# Shaping a minibinder against a Bifidobacterium toxin

The surface this binder covers combines a hydrophobic patch, a proline-rich loop and several charged side chains. It belongs to a toxin from an unclassified Bifidobacterium, and a 71-residue minibinder lies across it with two helices.

Target sequence: MFARRNYGGAGEPPPDEGIMWYNIKLFPLNSAMKHGVSKEDMCHVARHPRVIMTLREEPRKELYLGFDTVGRPLEVIVDDMPPGKAIIHAMPMRKKYVPYLRGGQQ

Starting binder: MKKLSKKEILELIIKYIKNYFKRNLDDVKEERKEIIKESGDEKEADQIKKELKEIYEEYMKKYRELLKKAE

Modelled complex:
Amino acid sequence: MFARRNYGGAGEPPPDEGIMWYNIKLFPLNSAMKHGVSKEDMCHVARHPRVIMTLREEPRKELYLGFDTVGRPLEVIVDDMPPGKAIIHAMPMRKKYVPYLRGGQQ
Amino acid sequence: MKKLSKKEILELIIKYIKNYFKRNLDDVKEERKEIIKESGDEKEADQIKKELKEIYEEYMKKYRELLKKAE
């Protein structure tokens, strides 16, 4: 599992094509609210992740680490599904992932 | 450089979407298995499978309607 910084300024975003896809359609699932995270908050993290880790390459499945609108750390699992991304899981960030927020520089 | 006709472009798009839809349905089945393996929660896995499947089916229907209407 490799962590990468989505906004780290490391200059490793996808080509300019990725910038054109900045407003990707999100499909927050009802089942993803199981742990009390609203669709608004999980979508906020999906649009503003601090760290993205690849869980599976094909089909692409990623773990997004970030903060909700009030600063709570969340973990969000995102599946690729054309024409966008499905949010299939969201919960308060587990302790094992907290270090990634500080050490996401690689 | 060759230029494809409008009809040829539409046929390629439809073929791509059909193949992608079929692959995604297979992936949804594997996704259910992985969720059960990790969480042990079959109800959650079934619900996620159901929701992903519904999105793909609704999207394919809408996309075919848009293609017919636009071209």

All structures and outcomes here come from computation, not measurement. Each step mutates the baseline, meaning the best binder so far, and is judged against it.

## The proline loop and its surroundings

Step 1. Were the binder to take on Ile17→Leu, the predicted result would be better binding. Isoleucine has no steady contact here, whereas leucine rests against target Pro82, and binder Tyr20 gains contact with target Met81. Branching farther from the backbone may suit the proline ring better. Leu17 joins the baseline.

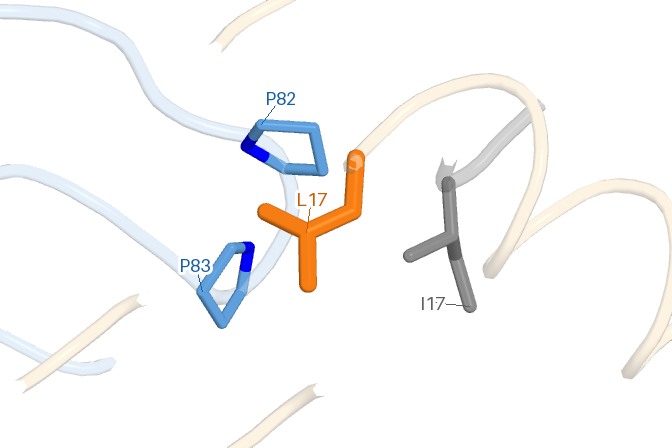
Ile17→Leu near target Pro82 and Pro83, with the old side chain gray, the new one orange and target residues blue. Each close-up shows one of several predicted models, with close polar atoms joined by dashes; a bond that most other predictions lack is treated as absent in the text.

Step 2. The computed effect of Tyr16→Leu/Glu31→Ala/Glu51→Val is a large reduction in binding. No reliable pose emerges. In the baseline, binder Glu31 forms salt bridges with target Arg56 and Lys61, binder Glu51 hydrogen-bonds to target Asn30 and Ser31, and binder Tyr16 grazes target Pro82. Nonpolar replacements cannot supply those polar bonds, a plausible cause, though no single mutation can be blamed. The baseline stands.

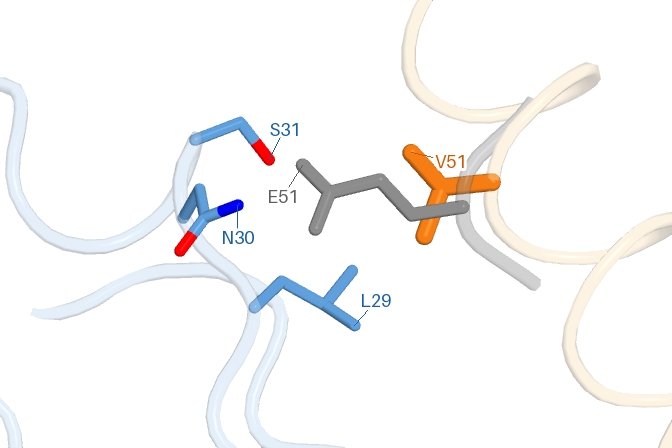
Glu51→Val, overlaid on the earlier pose beside target Leu29, Asn30 and Ser31.

Step 3. If the binder takes on Tyr20→Gly/Glu31→Asp/Glu34→Ala, its engagement is expected to be enhanced. Binder Tyr20 lies against target Pro59 and Asp80 through Pro82, while glycine only brushes Pro59. Binder Tyr16 now hydrogen-bonds to target Asp80, perhaps using the vacated space. Binder Asp31 keeps both salt bridges, and binder position 34 has no steady contact either way. All three carry forward, their contributions unseparated.

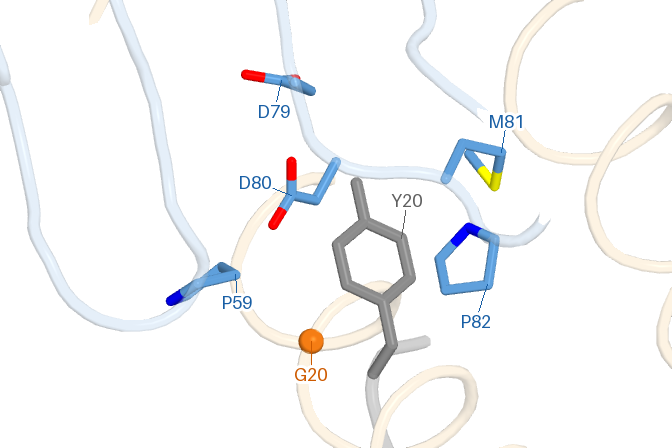
Tyr20→Gly with target Pro59 and Asp79 through Pro82.

## Around the turn between the helices

Step 4. Asp41→Tyr is flagged for a large predicted affinity loss. The aspartate has no steady contact in this baseline, and tyrosine merely skims target Lys34. Binder Ile35 loses a backbone hydrogen bond to target Arg94, and binder Ile36 leaves target His89. The end of the first helix may be disturbed, outweighing new packing by the second. Asp41 stays.

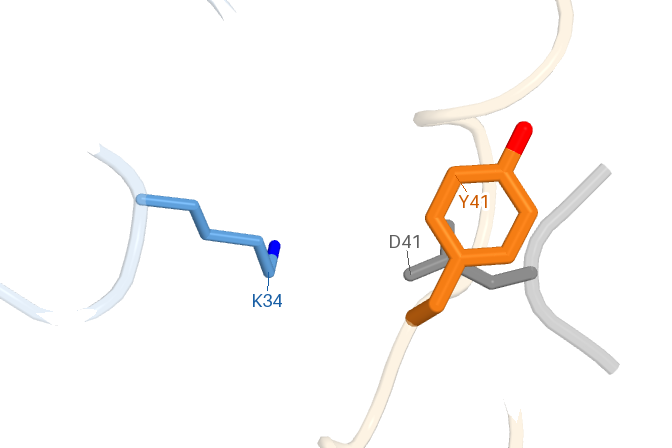
Asp41→Tyr beside target Lys34.

Step 5. The modelled interaction of the Glu42→Lys variant keeps about the strength of the baseline. Neither side chain steadily touches the target, which may explain why this loop position tolerates charge reversal. The mutation is not kept.

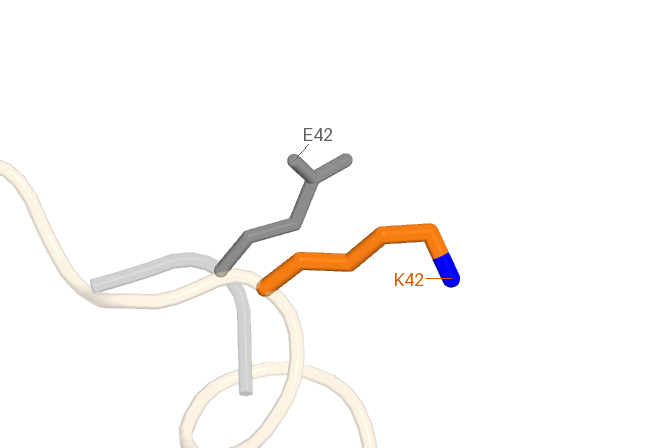
Glu42→Lys, with no target residue close enough to draw.

Step 6. Were the binder to adopt Arg32→Leu, predicted binding would fall sharply. Leucine removes a positive charge near target Lys34 and contacts target His89, both seemingly helpful. However, binder Glu38 loses its salt bridge to that lysine, and binder Arg23 stops touching target Arg56. These indirect losses may outweigh the local benefit. Arg32 remains.

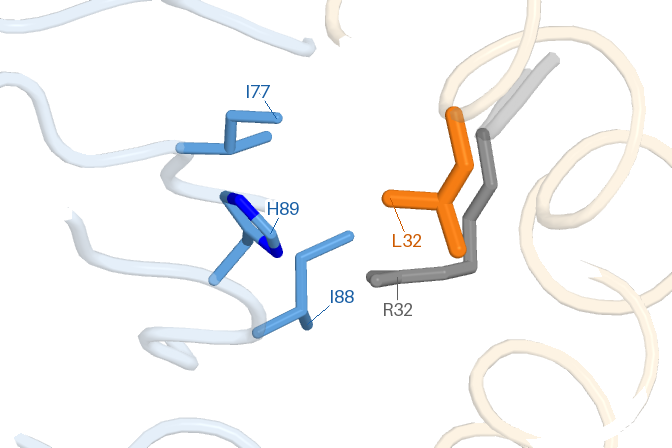
Arg32→Leu with target Ile77, Ile88 and His89.

## The faces of the two helices

Step 7. The effect of Phe21→Met/Asn24→Trp/Ile55→Tyr on computed binding is a large reduction. Binder Tyr55 retains packing against target Phe27 and Met81 and adds hydrogen bonds to the target backbone. Binder Trp24 reaches Met81 too, but gives up asparagine's hydrogen bond to target Arg56, while binder position 21 loses a marginal contact. The pose shifts, suggesting the extra bulk fits poorly. None is retained.

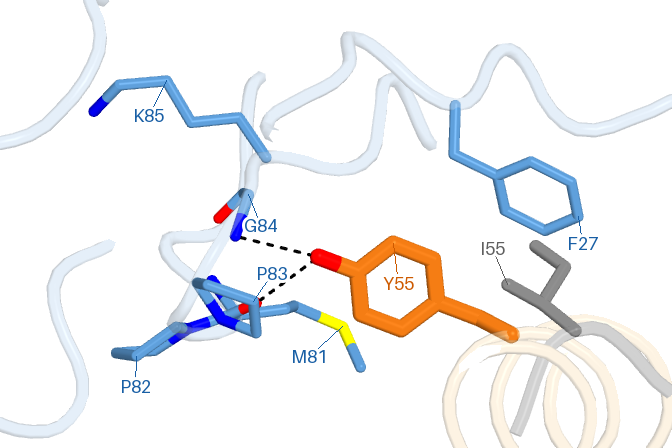
Ile55→Tyr with target Phe27 and Met81 through Lys85.

Step 8. If the binder takes on Leu17→Val/Asp31→Glu/Glu38→Tyr, its engagement is expected to be severely impaired. The variant cannot be placed with confidence. In the baseline, binder Leu17 touches target Met81, and binder Glu38 pairs with target Lys34 and hydrogen-bonds to target His35. Glutamate at binder position 31 forms salt bridges in earlier designs, so the other two mutations seem likelier causes. The baseline holds.

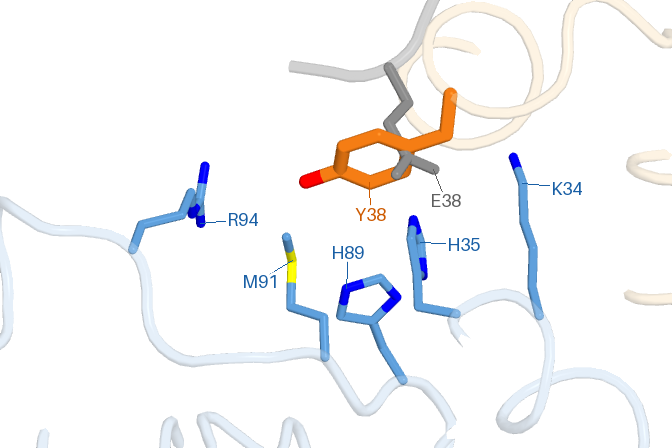
Glu38→Tyr, overlaid on the earlier pose near target Lys34, His35 and Arg94.

Step 9. Asn24→Ile is flagged as roughly neutral for predicted affinity. Isoleucine trades the hydrogen bond to target Arg56 for packing against target Pro59, while still touching target Asp79. That bond therefore looks replaceable, and its loss alone is unlikely to explain step 7. The baseline keeps Asn24.

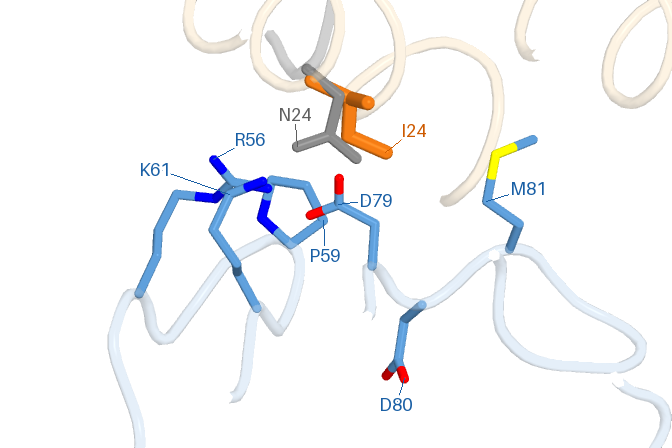
Asn24→Ile among target Arg56, Pro59 and Asp79.

Step 10. The modelled interaction of the Glu44→Thr variant gains strength over the baseline. Threonine still touches target Lys34 but gives up the salt bridge. The pose shifts, bringing binder Leu4, Ile9 and Ile13 against target Pro15, Glu17 and Pro14, respectively, while binder Tyr16 leaves target Asp80. The gain may come from this repositioning more than from local chemistry. Thr44 carries forward.

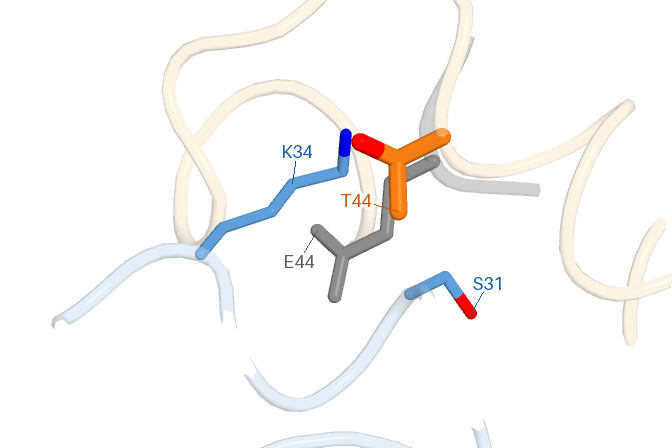
Glu44→Thr beside target Ser31 and Lys34.

Step 11. Were the binder to take on Ile48→Leu/Glu51→Asp/Ile55→Glu, the predicted result would be much weaker binding. No dependable pose is found. In the baseline, binder Ile48 covers target Leu29 and Ile88, and binder Ile55 covers target Phe27 and Met81. Burying a charge there is probably costly, and the shorter binder Asp51 may fail to reach target Asn30 and Ser31. These causes cannot be separated, and all three mutations are dropped.

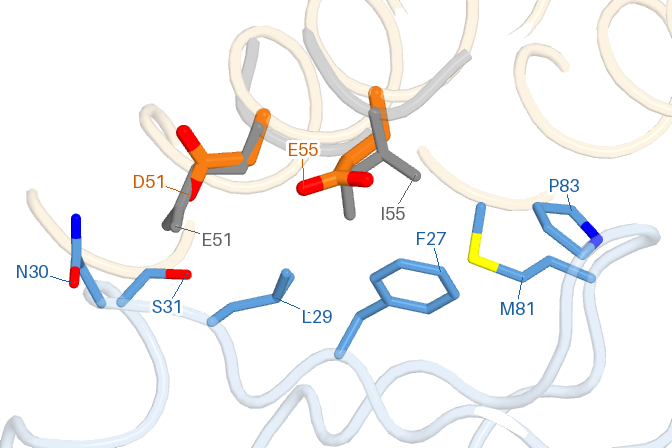
Glu51→Asp/Ile55→Glu, overlaid on the earlier pose with target Phe27, Leu29, Asn30, Ser31 and Met81.

## The target's N-terminal stretch and the interface rim

Step 12. The computed effect of Arg23→Lys is a steep reduction in binding. Lysine preserves the salt bridge to target Glu58 but loses contact with target Ala10. Elsewhere, binder Leu17 leaves target Trp21, and binder Thr44 and Gln47 release target Lys34. Charge alone seems insufficient, so arginine's reach and broad, flat tip may matter. Arg23 stays.

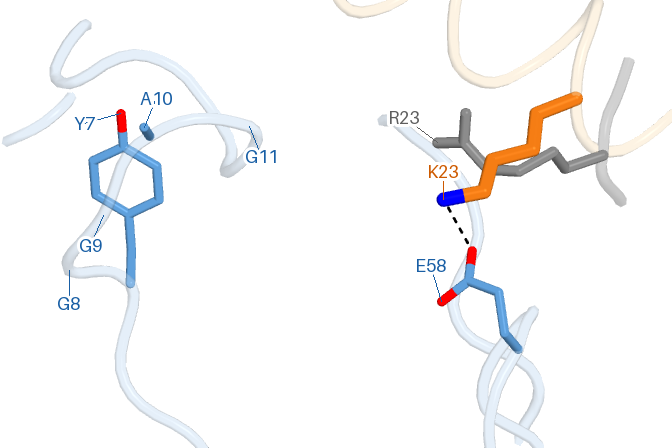
Arg23→Lys with target Tyr7 through Gly11 and Glu58.

Step 13. If the binder adopts Asp31→Gln/Tyr59→Ile/Tyr63→Val, its engagement is expected to be roughly preserved. Binder Gln31 touches target Lys61 but loses both salt bridges. Binder Ile59 keeps target Phe27 while exchanging target Pro83 for Met81, and binder Val63 gives up target Ile19 and Trp21. The pose shifts, and new contacts from binder Tyr16 and Leu17 may compensate. The baseline is unchanged.

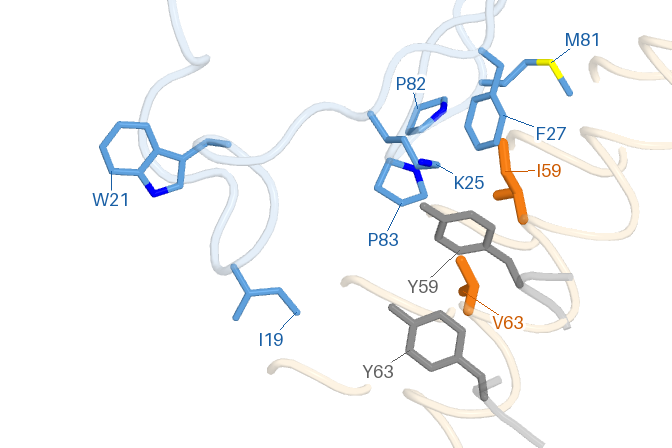
Tyr59→Ile/Tyr63→Val with target Ile19, Trp21, Phe27, Met81 and Pro83.

Step 14. Ile9→Ser/Leu17→Glu/Tyr56→Glu is flagged for a large loss in predicted affinity. No convincing placement results. In the baseline, binder Ile9 touches target Glu17, binder Leu17 meets target Trp21 and Pro83, and binder Tyr56 lies along target Met81 through Pro83. Two carboxylates probably suit the tryptophan and proline loop poorly, though neither is tested alone. The set is discarded.

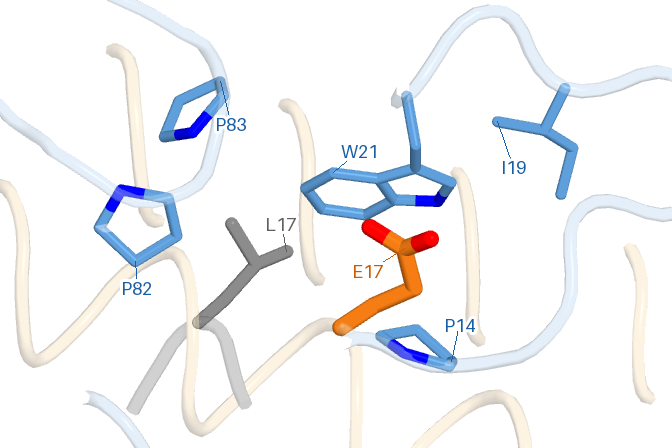
Leu17→Glu, overlaid on the earlier pose near target Trp21, Pro82 and Pro83.

Step 15. The modelled interaction of the Ile9→Lys/Gln47→Glu/Met60→Leu variant is stronger than the baseline's. Binder Glu47 turns a hydrogen bond with target Lys34 into a salt bridge, and binder Ser39 also meets that lysine. Binder Lys9 and Leu60 have no steady contacts, and several contacts with the target's N-terminal stretch disappear. The new charge pair is a plausible but untested explanation. All three enter the baseline.

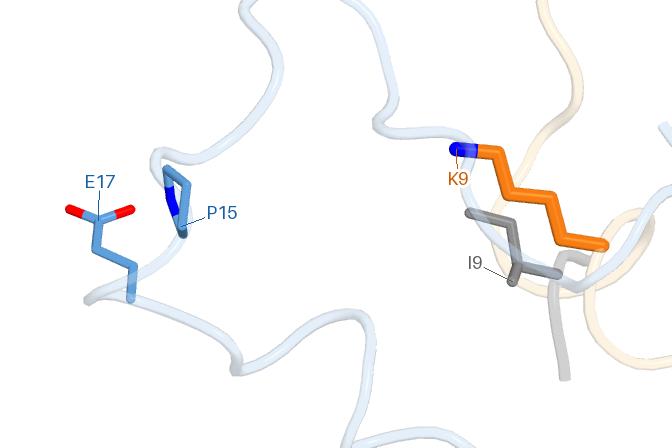
Ile9→Lys near target Pro15 and Glu17.

Step 16. Were the binder to take on Lys33→Glu, predicted binding would drop greatly. Neither residue steadily touches the target, so direct contacts do not explain this. The pose shifts, however: binder Asp27 loses its contacts with target Arg56 and Lys61, and binder Glu38 loses a backbone hydrogen bond to target His35. Lys33 is kept.

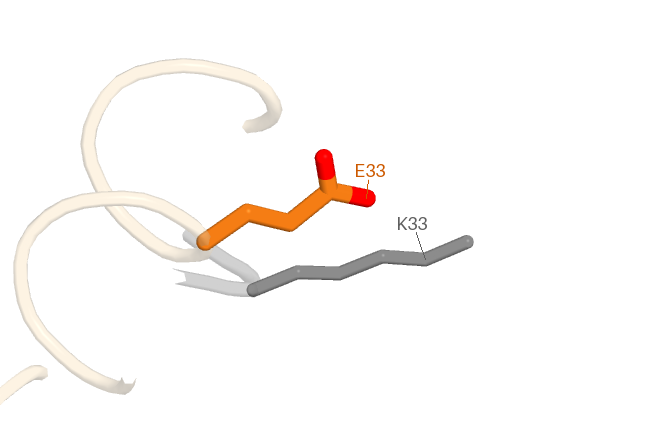
Lys33→Glu, with no target residue near enough to show.

## The whole interface

The best design comes from step 15 and is predicted to bind far better than the start. It carries Ile9→Lys/Ile17→Leu/Tyr20→Gly/Glu31→Asp/Glu34→Ala/Glu44→Thr/Gln47→Glu/Met60→Leu.

Final binder: MKKLSKKEKLELIIKYLKNGFKRNLDDVKEDRKAIIKESGDEKTADEIKKELKEIYEEYLKKYRELLKKAE

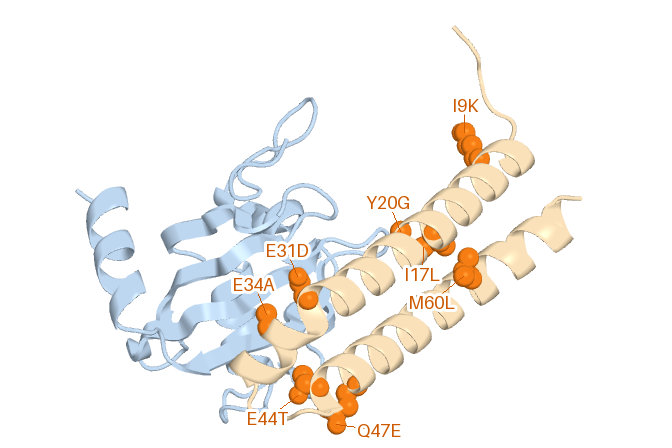
The final complex, with the target pale blue, the binder pale orange and side chains that differ from the start as orange spheres.

The predictions favor a hydrophobic face, with binder Ile48, Leu52 and Ile55 over target Phe27, Leu29, Met81 and Ile88, and binder Tyr16, Leu17, Tyr56 and Tyr59 against the proline loop. Around it they favor matched polar groups: binder Glu51 for target Asn30 and Ser31, binder Arg23 for target Glu58, and binder acids at 41 and 47 for target Lys34 and at 38 for target Arg94. Binder acids at 27 and 31 meet target Arg56 and Lys61, although the charge at 31 is dispensable in one combination. Threonine is preferred to glutamate at binder position 44, and glycine at 20 does well with its companion mutations.

On the binder, the predictions disfavor Lys23, Leu32, Glu33 and Tyr41 individually. They also disfavor combinations that replace Glu51, put charge into the hydrophobic face, or add large rings at 24, 38 or 55.